The target is cyclic pyranopterin monophosphate synthase, with the sequence MVNIGDKSSSPRRAIAQGRVLLHSADALALVQQAGRKKGDVLTVAKIAGVMGAKLTGQLIPLCHPIALDHVQVDLALNPSHQAVDIEAHTECTGKTGVEMEALTAVTLAGLTIIDMCKSVARNATLTDVRVTFKTGGKSGTYQESAE

The starting design, a 94-residue minibinder, has the sequence HELEEEIERLEQQIRNVDELLYLIRKAKRDFEEDLREEREDGEDDDDDEGEPSEYERIFDKAFMRAVDRMYRLLENYKRQLQEELREAKREQRQ

The two are predicted to dock like this:
């Protein structure tokens, strides 16, 4: 039995990743110190990313609004690259994929890191923003190749 | 029914915003408590008198401003969702 595409809804999931290169040992130290203070910049960036995912349909012209079932944004320091790594997970049940919402979440979380660090990190750069996993719908699963 | 599903989705969205509000309040509280503990203890920063650098002060101000602004944005978004929920429930009762 083939899917009846004009009315079928299915679970949809996506993961996107990105990286903020701080290019600054001072900025890295400040973000590390914020982790000890528990009210760090990573929490604000996480929330900005979650809100970005929810607002994607208002921001990206070809995206229509989606009521997301779940959004999770994780940020982690990467001291060896003087960077903050970002990963976003989005889920819904519907007729369209949720990869653009994951990409928007990564992007806004990254921009928030850049904005909060800009006095210390003169060349902070958001890079490598991409979909790394998605599943659902008739096309099946996409996963970025491992090394 | 579609209207019933919309109400359930709105209710879940409101719960999710409440979780974000909890996180931002906790981040603010923990930061303020850490600052108080540093000043009260003053011990063994190996920095004379424990004074923060100029960069640290600027970063801390940006963080607190961002926390306050995010809190207001989340409250406004929650209020919007609550209005949509009330409208949906009113429509359901017709």
């Amino acid at each position: 039995m083939v899917n009846i595409g004009d009315k079928s809804s299915s679970p949809r999931r996506a993961i996107a990743q990105g990286r903020v290169l701080l290019h600054s040992a001072d900025a890295l130290a400040l973000v590390q110190q914020a982790g000890r203070k528990k009210g760090d910049v990573l929490t604000v960036a996480k929330i900005a990313g979650v809100m970005g995912a929810k607002l994607t349909g208002q921001l990206i012209p070809l995206c229509h609004p989606i009521a997301l079932d779940h959004v999770q944004v994780d940020l982690a320091l990467n001291p060896s690259h003087q960077a903050v790594d970002i990963e976003a997970h989005t889920e819904c049940t519907g007729k369209t994929g949720v990869e653009m919402e994951a990409l928007t979440a990564v992007t806004l979380a990254g921009l928030t890191i850049i904005d909060m660090c800009k006095s210390v990190a003169r060349n902070a750069t958001l890079t490598d923003v991409r979909v790394t996993f998605k599943t659902g719908g008739k096309s099946g699963t996409y996963q970025e190749s491992a090394e | 029914h579609e209207l019933e599903e919309e109400i359930e989705r709105l209710e879940q969205q409101i719960r999710n915003v409440d979780e974000l509000l909890y996180l931002i309040r906790k981040a603010k509280r923990d930061f303020e408590e850490d600052l108080r503990e540093e000043r009260e203890d003053g011990e063994d920063d190996d920095d004379d008198e424990g004074e923060p650098s100029e960069y640290e002060r600027i970063f801390d101000k940006a963080f607190m401003r961002a926390v306050d602004r995010m809190y207001r944005l989340l409250e406004n978004y929650k209020r919007q969702l609550q209005e949509e929920l009330r409208e949906a429930k009113r429509e359901q009762r017709q």

The binder lays two helices against a largely nonpolar helical face of the target, formed by Thr43, Val44, Ile47, Val50 and Met51. Beside it lie the target's Leu30 and Gln33 and a loop carrying Lys37, Lys38, Gly39 and Val41. All structures and binding effects here are computed predictions, not measurements. Each mutant is compared with the parent sequence, the best design up to that point, and every swap is in the binder.

## Mutant 1

In p.Asp34Thr/p.Asp60Glu/p.Met70Phe, both aspartates contact the target's Lys37, Asp60 through a salt bridge, while Met70 rests on its Ile47 and Ala48. From what the model says, the combination likely diminishes binding, and it is dropped. No reliable complex emerges, so lost charge and crowding by the rigid ring are only possible explanations.

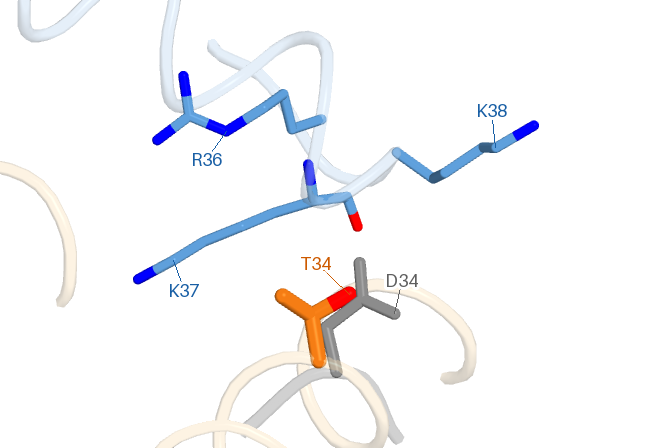
The p.Asp34Thr site, overlaid on the parent's pose near target Arg36, Lys37 and Lys38, with the old side chain gray, the new one orange and target residues blue. Throughout, dashed lines are the polar contacts of just the one model drawn; some don't hold up in repeat predictions, and the text doesn't count them.

## Mutant 2

The swap p.Tyr77Gln replaces a ring lying against the target's Met51. Provided it is present, the binder's predicted hold stays about the same, and the parent sequence is kept. Gln77 finds no lasting partner, while binder Leu20 gains contact with target Ile47. The ring appears dispensable.

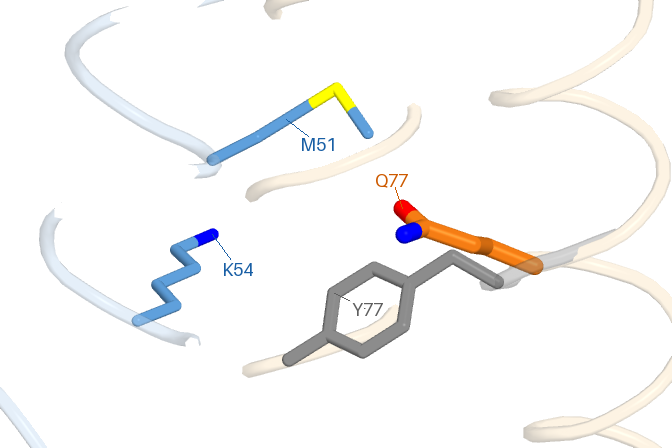
The p.Tyr77Gln site with target Met51 and Lys54.

## Mutant 3

In p.Phe31Ser/p.Glu56Pro/p.Phe59Asp, Phe31 grazes target Gly39, Glu56 touches target Leu30 and hydrogen-bonds to Gln33, and Phe59 covers target Leu30 and Val41. With these swaps, predicted affinity falls, and none is kept. The model cannot place the binder with confidence. Proline may disturb the helix, and aspartate suits a nonpolar patch poorly, but their effects cannot be separated.

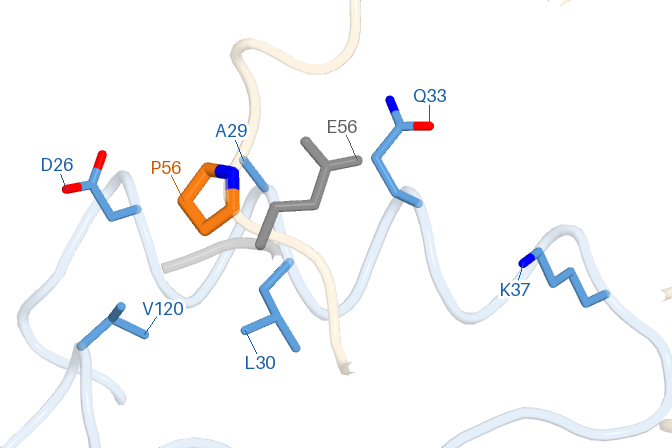
The p.Glu56Pro site with target residues including Leu30, Gln33 and Lys37.

## Mutant 4

The mutant p.Arg9Gln/p.Asn16Ala/p.Leu20Ala alters the first helix, where Arg9 and Asn16 brush target Ala67 and Lys54, respectively, and Leu20 sits on target Val50 and Met51. On this prediction, the swaps would make binding weaker, so the parent sequence stands. The binding geometry is uncertain. Losing leucine's nonpolar bulk is a plausible cause, though it is not tested alone.

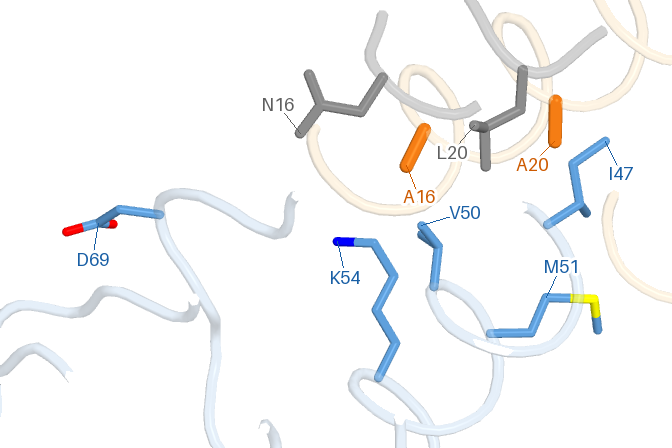
The p.Leu20Ala and p.Asn16Ala sites with target residues including Val50, Met51 and Lys54.

## Mutant 5

The swaps p.Asp30Trp/p.Asp34Gln/p.Glu56Val remove three acids: Asp30 beside target Lys38, Asp34 beside target Lys37, and Glu56 against target Leu30 and Gln33. From what the model says, they likely diminish binding greatly, and they are discarded. No dependable pose results. Stripping negative charge from beside a lysine-bearing loop may contribute.

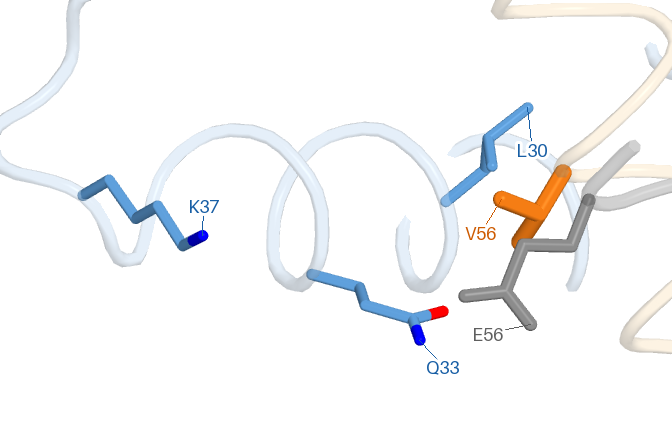
The p.Glu56Val site with target Leu30, Gln33 and Lys37.

## Mutant 6

In p.Ala27Gly/p.Phe59Tyr, Ala27 meets target Thr43, and Phe59 meets target Leu30 and Val41. Provided both swaps are present, the binder's hold is expected to loosen sharply, and the parent sequence remains. The complex is again poorly defined. Glycine tends to destabilize helices, and tyrosine brings a hydroxyl to a greasy surface; either could be responsible.

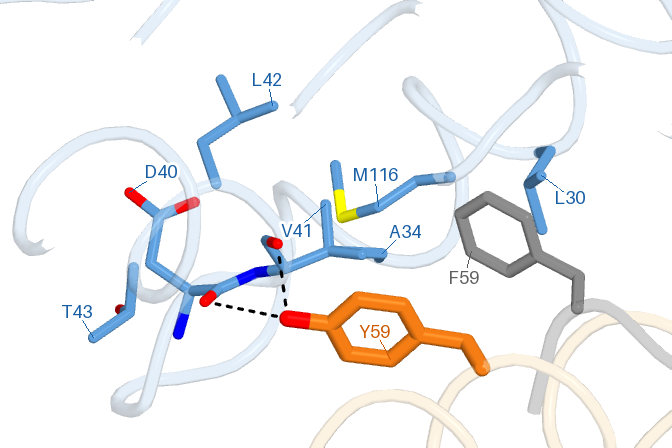
The p.Phe59Tyr site with target residues including Leu30, Val41 and Met116.

## Mutant 7

In p.Gln13Met/p.Glu56Gln/p.Ile58Tyr, Gln13 has no stable partner, Glu56 engages target Leu30 and Gln33, and Ile58 just reaches target Ser119. With these swaps, predicted affinity rises, and the mutant becomes the parent sequence.

Met13 lies against target Gln58 and Pro65. Gln56 touches target Ala34 and hydrogen-bonds to its backbone, while Tyr58 touches target Ser119 and bonds to the backbone of Met116. Binder Glu38 also gains a salt bridge to target Arg36. New anchors on both helices probably help, although no swap can take sole credit.

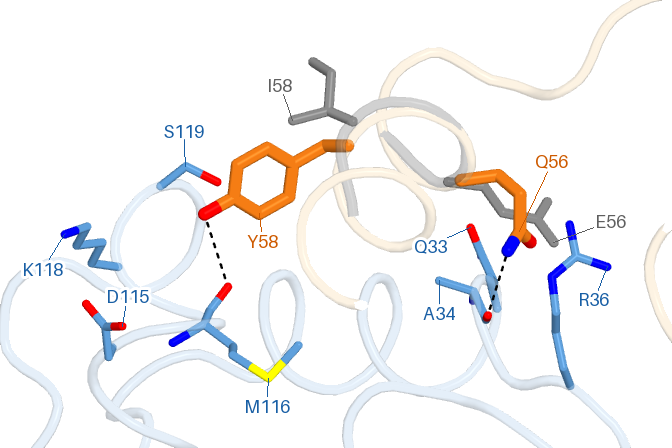
The p.Glu56Gln and p.Ile58Tyr sites, with the old binder overlaid on the new pose, near target Ala34, Met116 and Ser119.

## Mutant 8

The swap p.Gln56Lys replaces the amide bonded to the backbone of target Ala34. On this prediction, it would leave binding about the same, and it is not adopted. Lys56 lies along target Arg36, bringing like charges close. Packing by its long chain may offset both the repulsion and the lost bond.

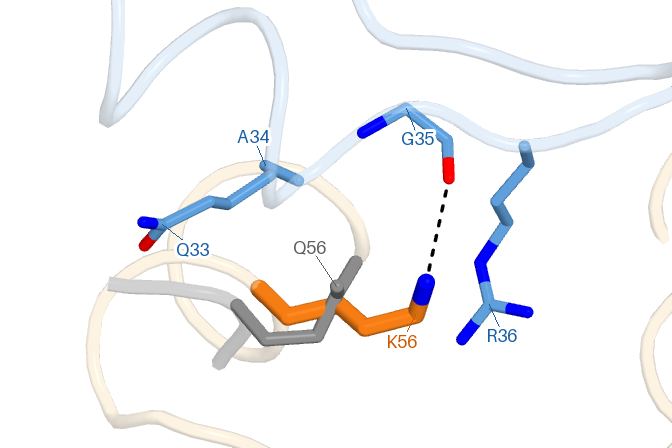
The p.Gln56Lys site with target Gln33, Ala34, Gly35 and Arg36.

## Mutant 9

The swap p.Met13Leu changes the side chain resting on target Gln58 and Pro65. From what the model says, it likely has little effect on binding, and methionine stays. Leu13 keeps only the Gln58 contact, binder Arg9 gains a hydrogen bond to that same residue, and binder Phe59 loses target Val31. These changes seem to balance.

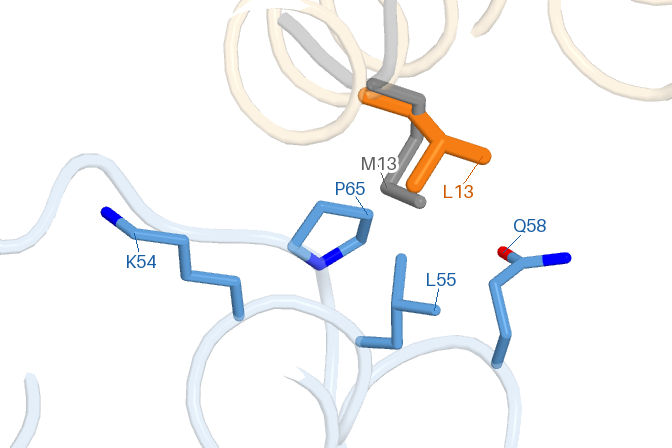
The p.Met13Leu site with target Lys54, Leu55, Gln58 and Pro65.

## Mutant 10

The swap p.Gln56Asn shortens the side chain that reaches target Ala34 by one methylene. Provided it is present, the modelled hold loosens, so Gln56 is retained. Asn56 makes no persistent contact. Since lysine is tolerated and the shorter amide is not, reach appears to matter here.

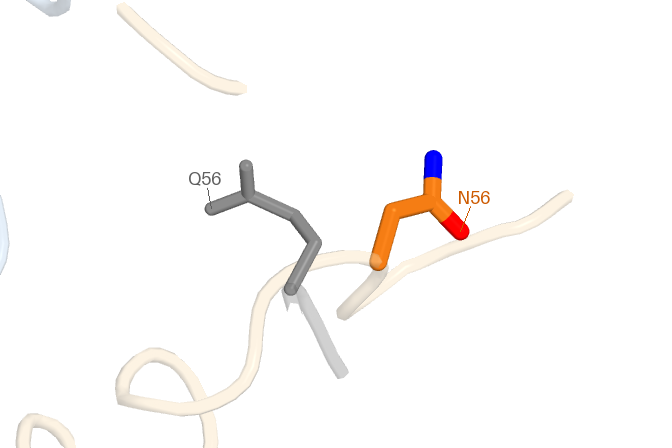
The p.Gln56Asn site, with the old binder overlaid on the new pose and no target residue close enough to draw.

## Mutant 11

The swap p.Gln12Ile replaces a polar residue touching target Ala67. With it, computed affinity rises, and Ile12 enters the parent sequence. Isoleucine spans target Pro65, Ile66 and Ala67. Binder Asn16 gains a hydrogen bond to the backbone of target Ile66, though binder Tyr77 loses target Gln58. A branched hydrocarbon likely fits this nonpolar stretch of loop better than an amide does.

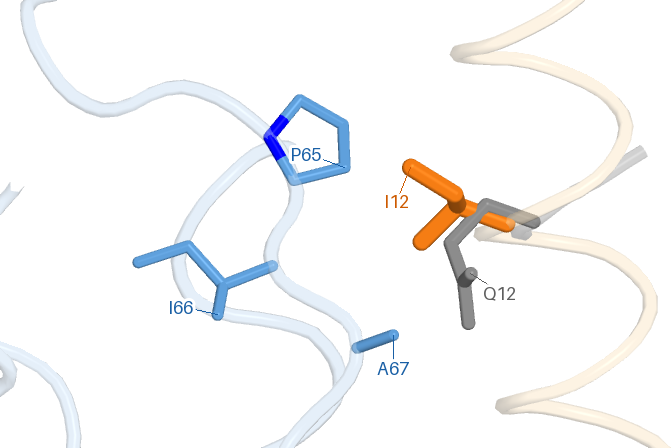
The p.Gln12Ile site with target Pro65, Ile66 and Ala67.

## Mutant 12

The pair p.Ile12Ala/p.Leu23Val trims Ile12, on target Pro65 to Ala67, and Leu23, on target Val50. On this prediction, it would make binding weaker, and it is set aside. Ala12 only skims target Ala67, and Val23 meets target Ile47 instead. Lost coverage of the loop would agree with the previous mutant, but valine may share the cost.

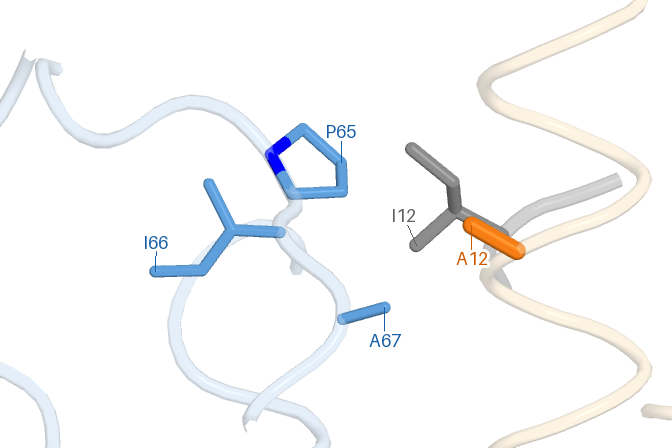
The p.Ile12Ala site with target Pro65, Ile66 and Ala67.

## Mutant 13

In p.Leu20Trp/p.Asp34Pro/p.Leu35Ile, Leu20 nestles among target Val50, Met51, Lys54 and Leu55, Asp34 touches target Lys38, and Leu35 grazes target Arg36. From what the model says, the set likely diminishes binding greatly, and it is rejected.

The binder shifts. Trp20 lies on target Ile47 and Val50, Pro34 and Ile35 scarcely reach target Lys37, and Ile12 loses target Pro65 and Ile66. An oversized ring or a proline-distorted helix could explain the displacement.

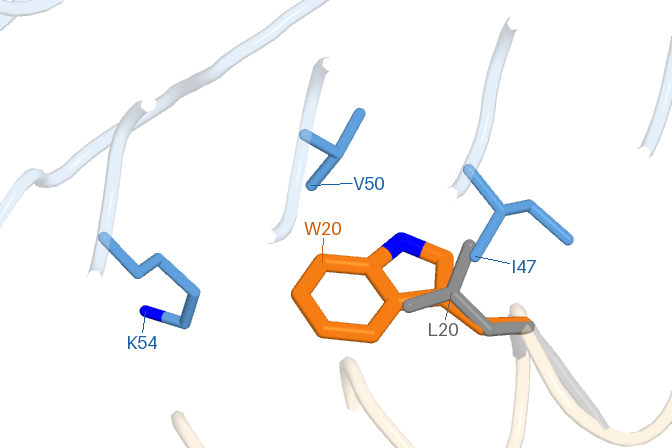
The p.Leu20Trp site, with the old binder overlaid on the new pose, near target Ile47, Val50 and Lys54.

## Mutant 14

In p.Phe31His/p.Leu73Phe, Phe31 contacts target Arg36 and Gly39, while Leu73 has no regular partner. Provided both swaps are present, the predicted hold tightens, and both are carried forward. His31 hydrogen-bonds to the backbone of target Gly39, and binder Asp34 and Gln56 gain contacts with target Arg36. A polar ring may suit this loop better, but Phe73, although without a steady contact here, could contribute indirectly.

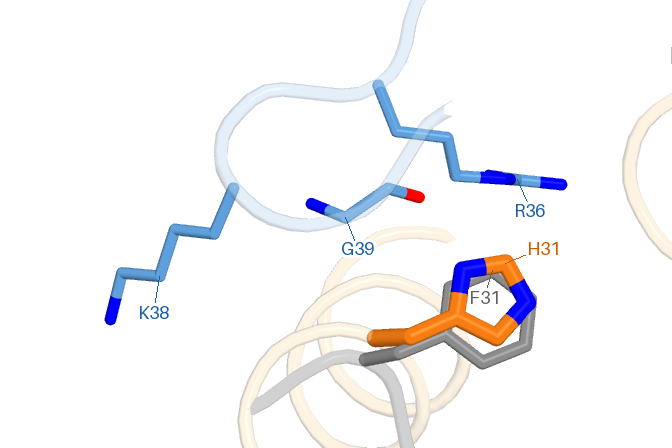
The p.Phe31His site with target Arg36, Lys38 and Gly39.

## Mutant 15

In p.Ile24Val/p.Leu81Asp/p.Gln92Tyr, Ile24 lightly touches target Ile47, and the other two residues have no consistent target contact. With these swaps, predicted affinity falls steeply, and the parent sequence is unchanged. Val24 still brushes target Ile47, and Asp81 and Tyr92 remain unpartnered. The contacts do not explain the loss; perhaps Asp81 disturbs packing between the binder's own helices.

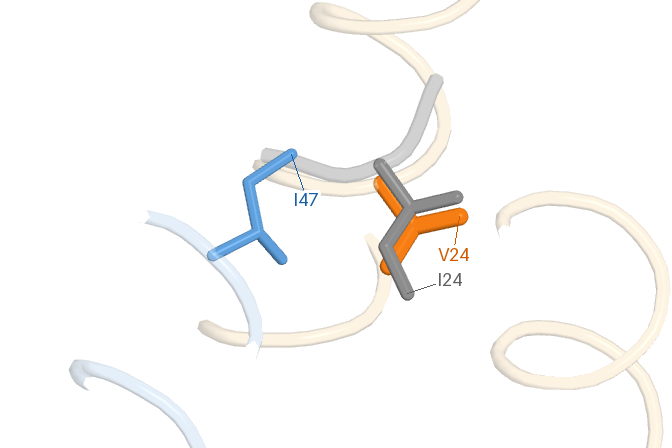
The p.Ile24Val site with target Ile47.

## Mutant 16

In p.Arg9Glu/p.Glu51Ile/p.Tyr55Ala, Arg9 rests on target Pro65, Glu51 sits unpartnered in the binder's loop, and Tyr55 covers target Leu30 and Val120. On this prediction, the swaps would make binding stronger, and all three join the parent sequence.

Glu9 keeps target Pro65 and hydrogen-bonds to His64, Ala55 sits against target Gln33 and Ala34, and Ile51 makes no lasting contact. Binder Glu37 gains a salt bridge to target Lys38, while His31 loses its bond to target Gly39. The added polar bonds and a closer fit at alanine may outweigh that loss, though their shares are unknown.

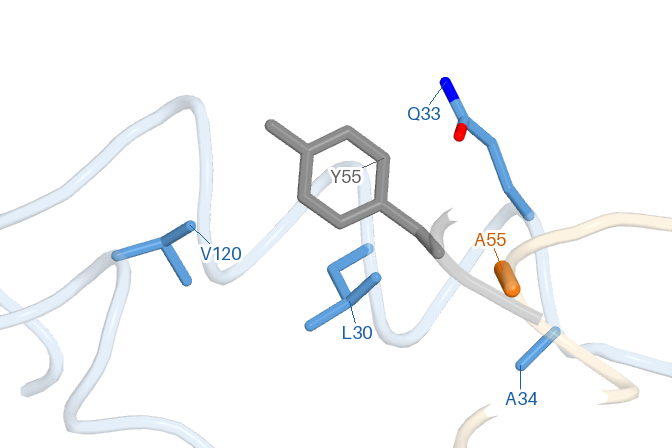
The p.Tyr55Ala site with target Leu30, Gln33, Ala34 and Val120.

## Mutant 17

In p.Glu37Leu/p.Phe59Tyr/p.Phe63Gln, Glu37 pairs with target Lys38, Phe59 lies among target Leu30, Val31, Ala34, Val41 and Met116, and Phe63 covers target Thr43 and Val44. From what the model says, the swaps likely diminish binding greatly, and none is kept.

Leu37 loses its partner, Tyr59 retains only target Ala34 and Met116, and Gln63 only target Val44. The salt bridges from binder Glu38 to target Arg36 and binder Asp41 to target Lys38 also vanish. Charge pairing and nonpolar packing erode together, which probably explains the size of the drop.

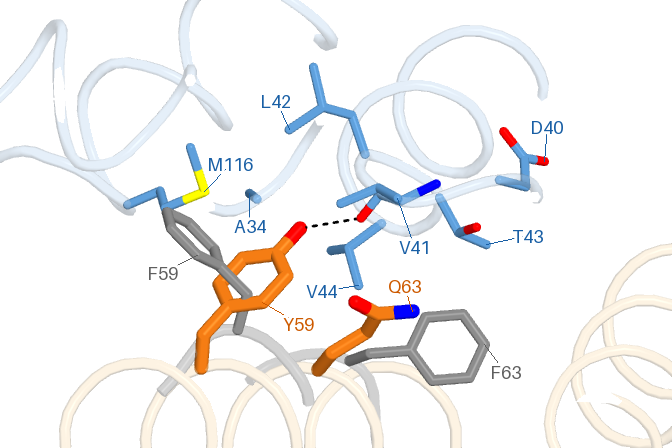
The p.Phe59Tyr and p.Phe63Gln sites with target residues including Ala34, Val41, Thr43, Val44 and Met116.

## What the target asks of a binder

The best design is mutant 16, which accumulates the swaps of mutants 7, 11 and 14 and has the sequence HELEEEIEELEIMIRNVDELLYLIRKAKRDHEEDLREEREDGEDDDDDEGIPSEAQRYFDKAFMRAVDRMYRFLENYKRQLQEELREAKREQRQ

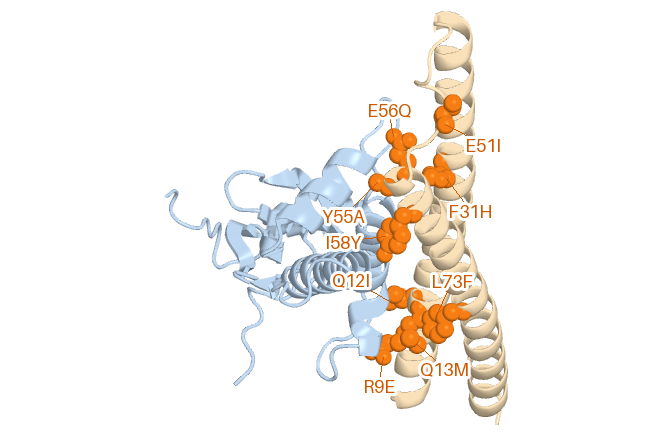
The final complex, with the target pale blue, the binder pale orange and side chains that differ from the start as orange spheres.

This design has a confidently modelled interface and is predicted to bind far better than the start. The predictions favor a nonpolar center: binder Leu20, Leu23, Phe63, Met70 and Phe73 along the target helix from Thr43 to Leu55, and Phe59 among target Leu30, Val31, Val41 and Met116. At the target's Pro65 loop they favor isoleucine at binder position 12, the only swap to improve predicted binding by itself, with methionine or leucine at 13.

Around that center they favor polar side chains that reach a partner. Binder Glu37, Glu38, Asp41, Glu49 and Asp60 pair with the target's basic run of Arg36, Lys37 and Lys38, and binder Glu19 with target Lys54. Binder Glu9 bonds to target His64, while Asn16, Gln56 and Tyr58 bond to the target's backbone. Position 56 seems to need length, and alanine serves at 55.

The predictions argue against shortening Gln56 to asparagine. More tentatively, because these swaps come only in combinations, they argue against shrinking Ile12, resizing Leu20, making Phe59 or Phe63 more polar, removing acids that face the basic loop, and putting proline, glycine or a possibly buried charge into the binder's helices.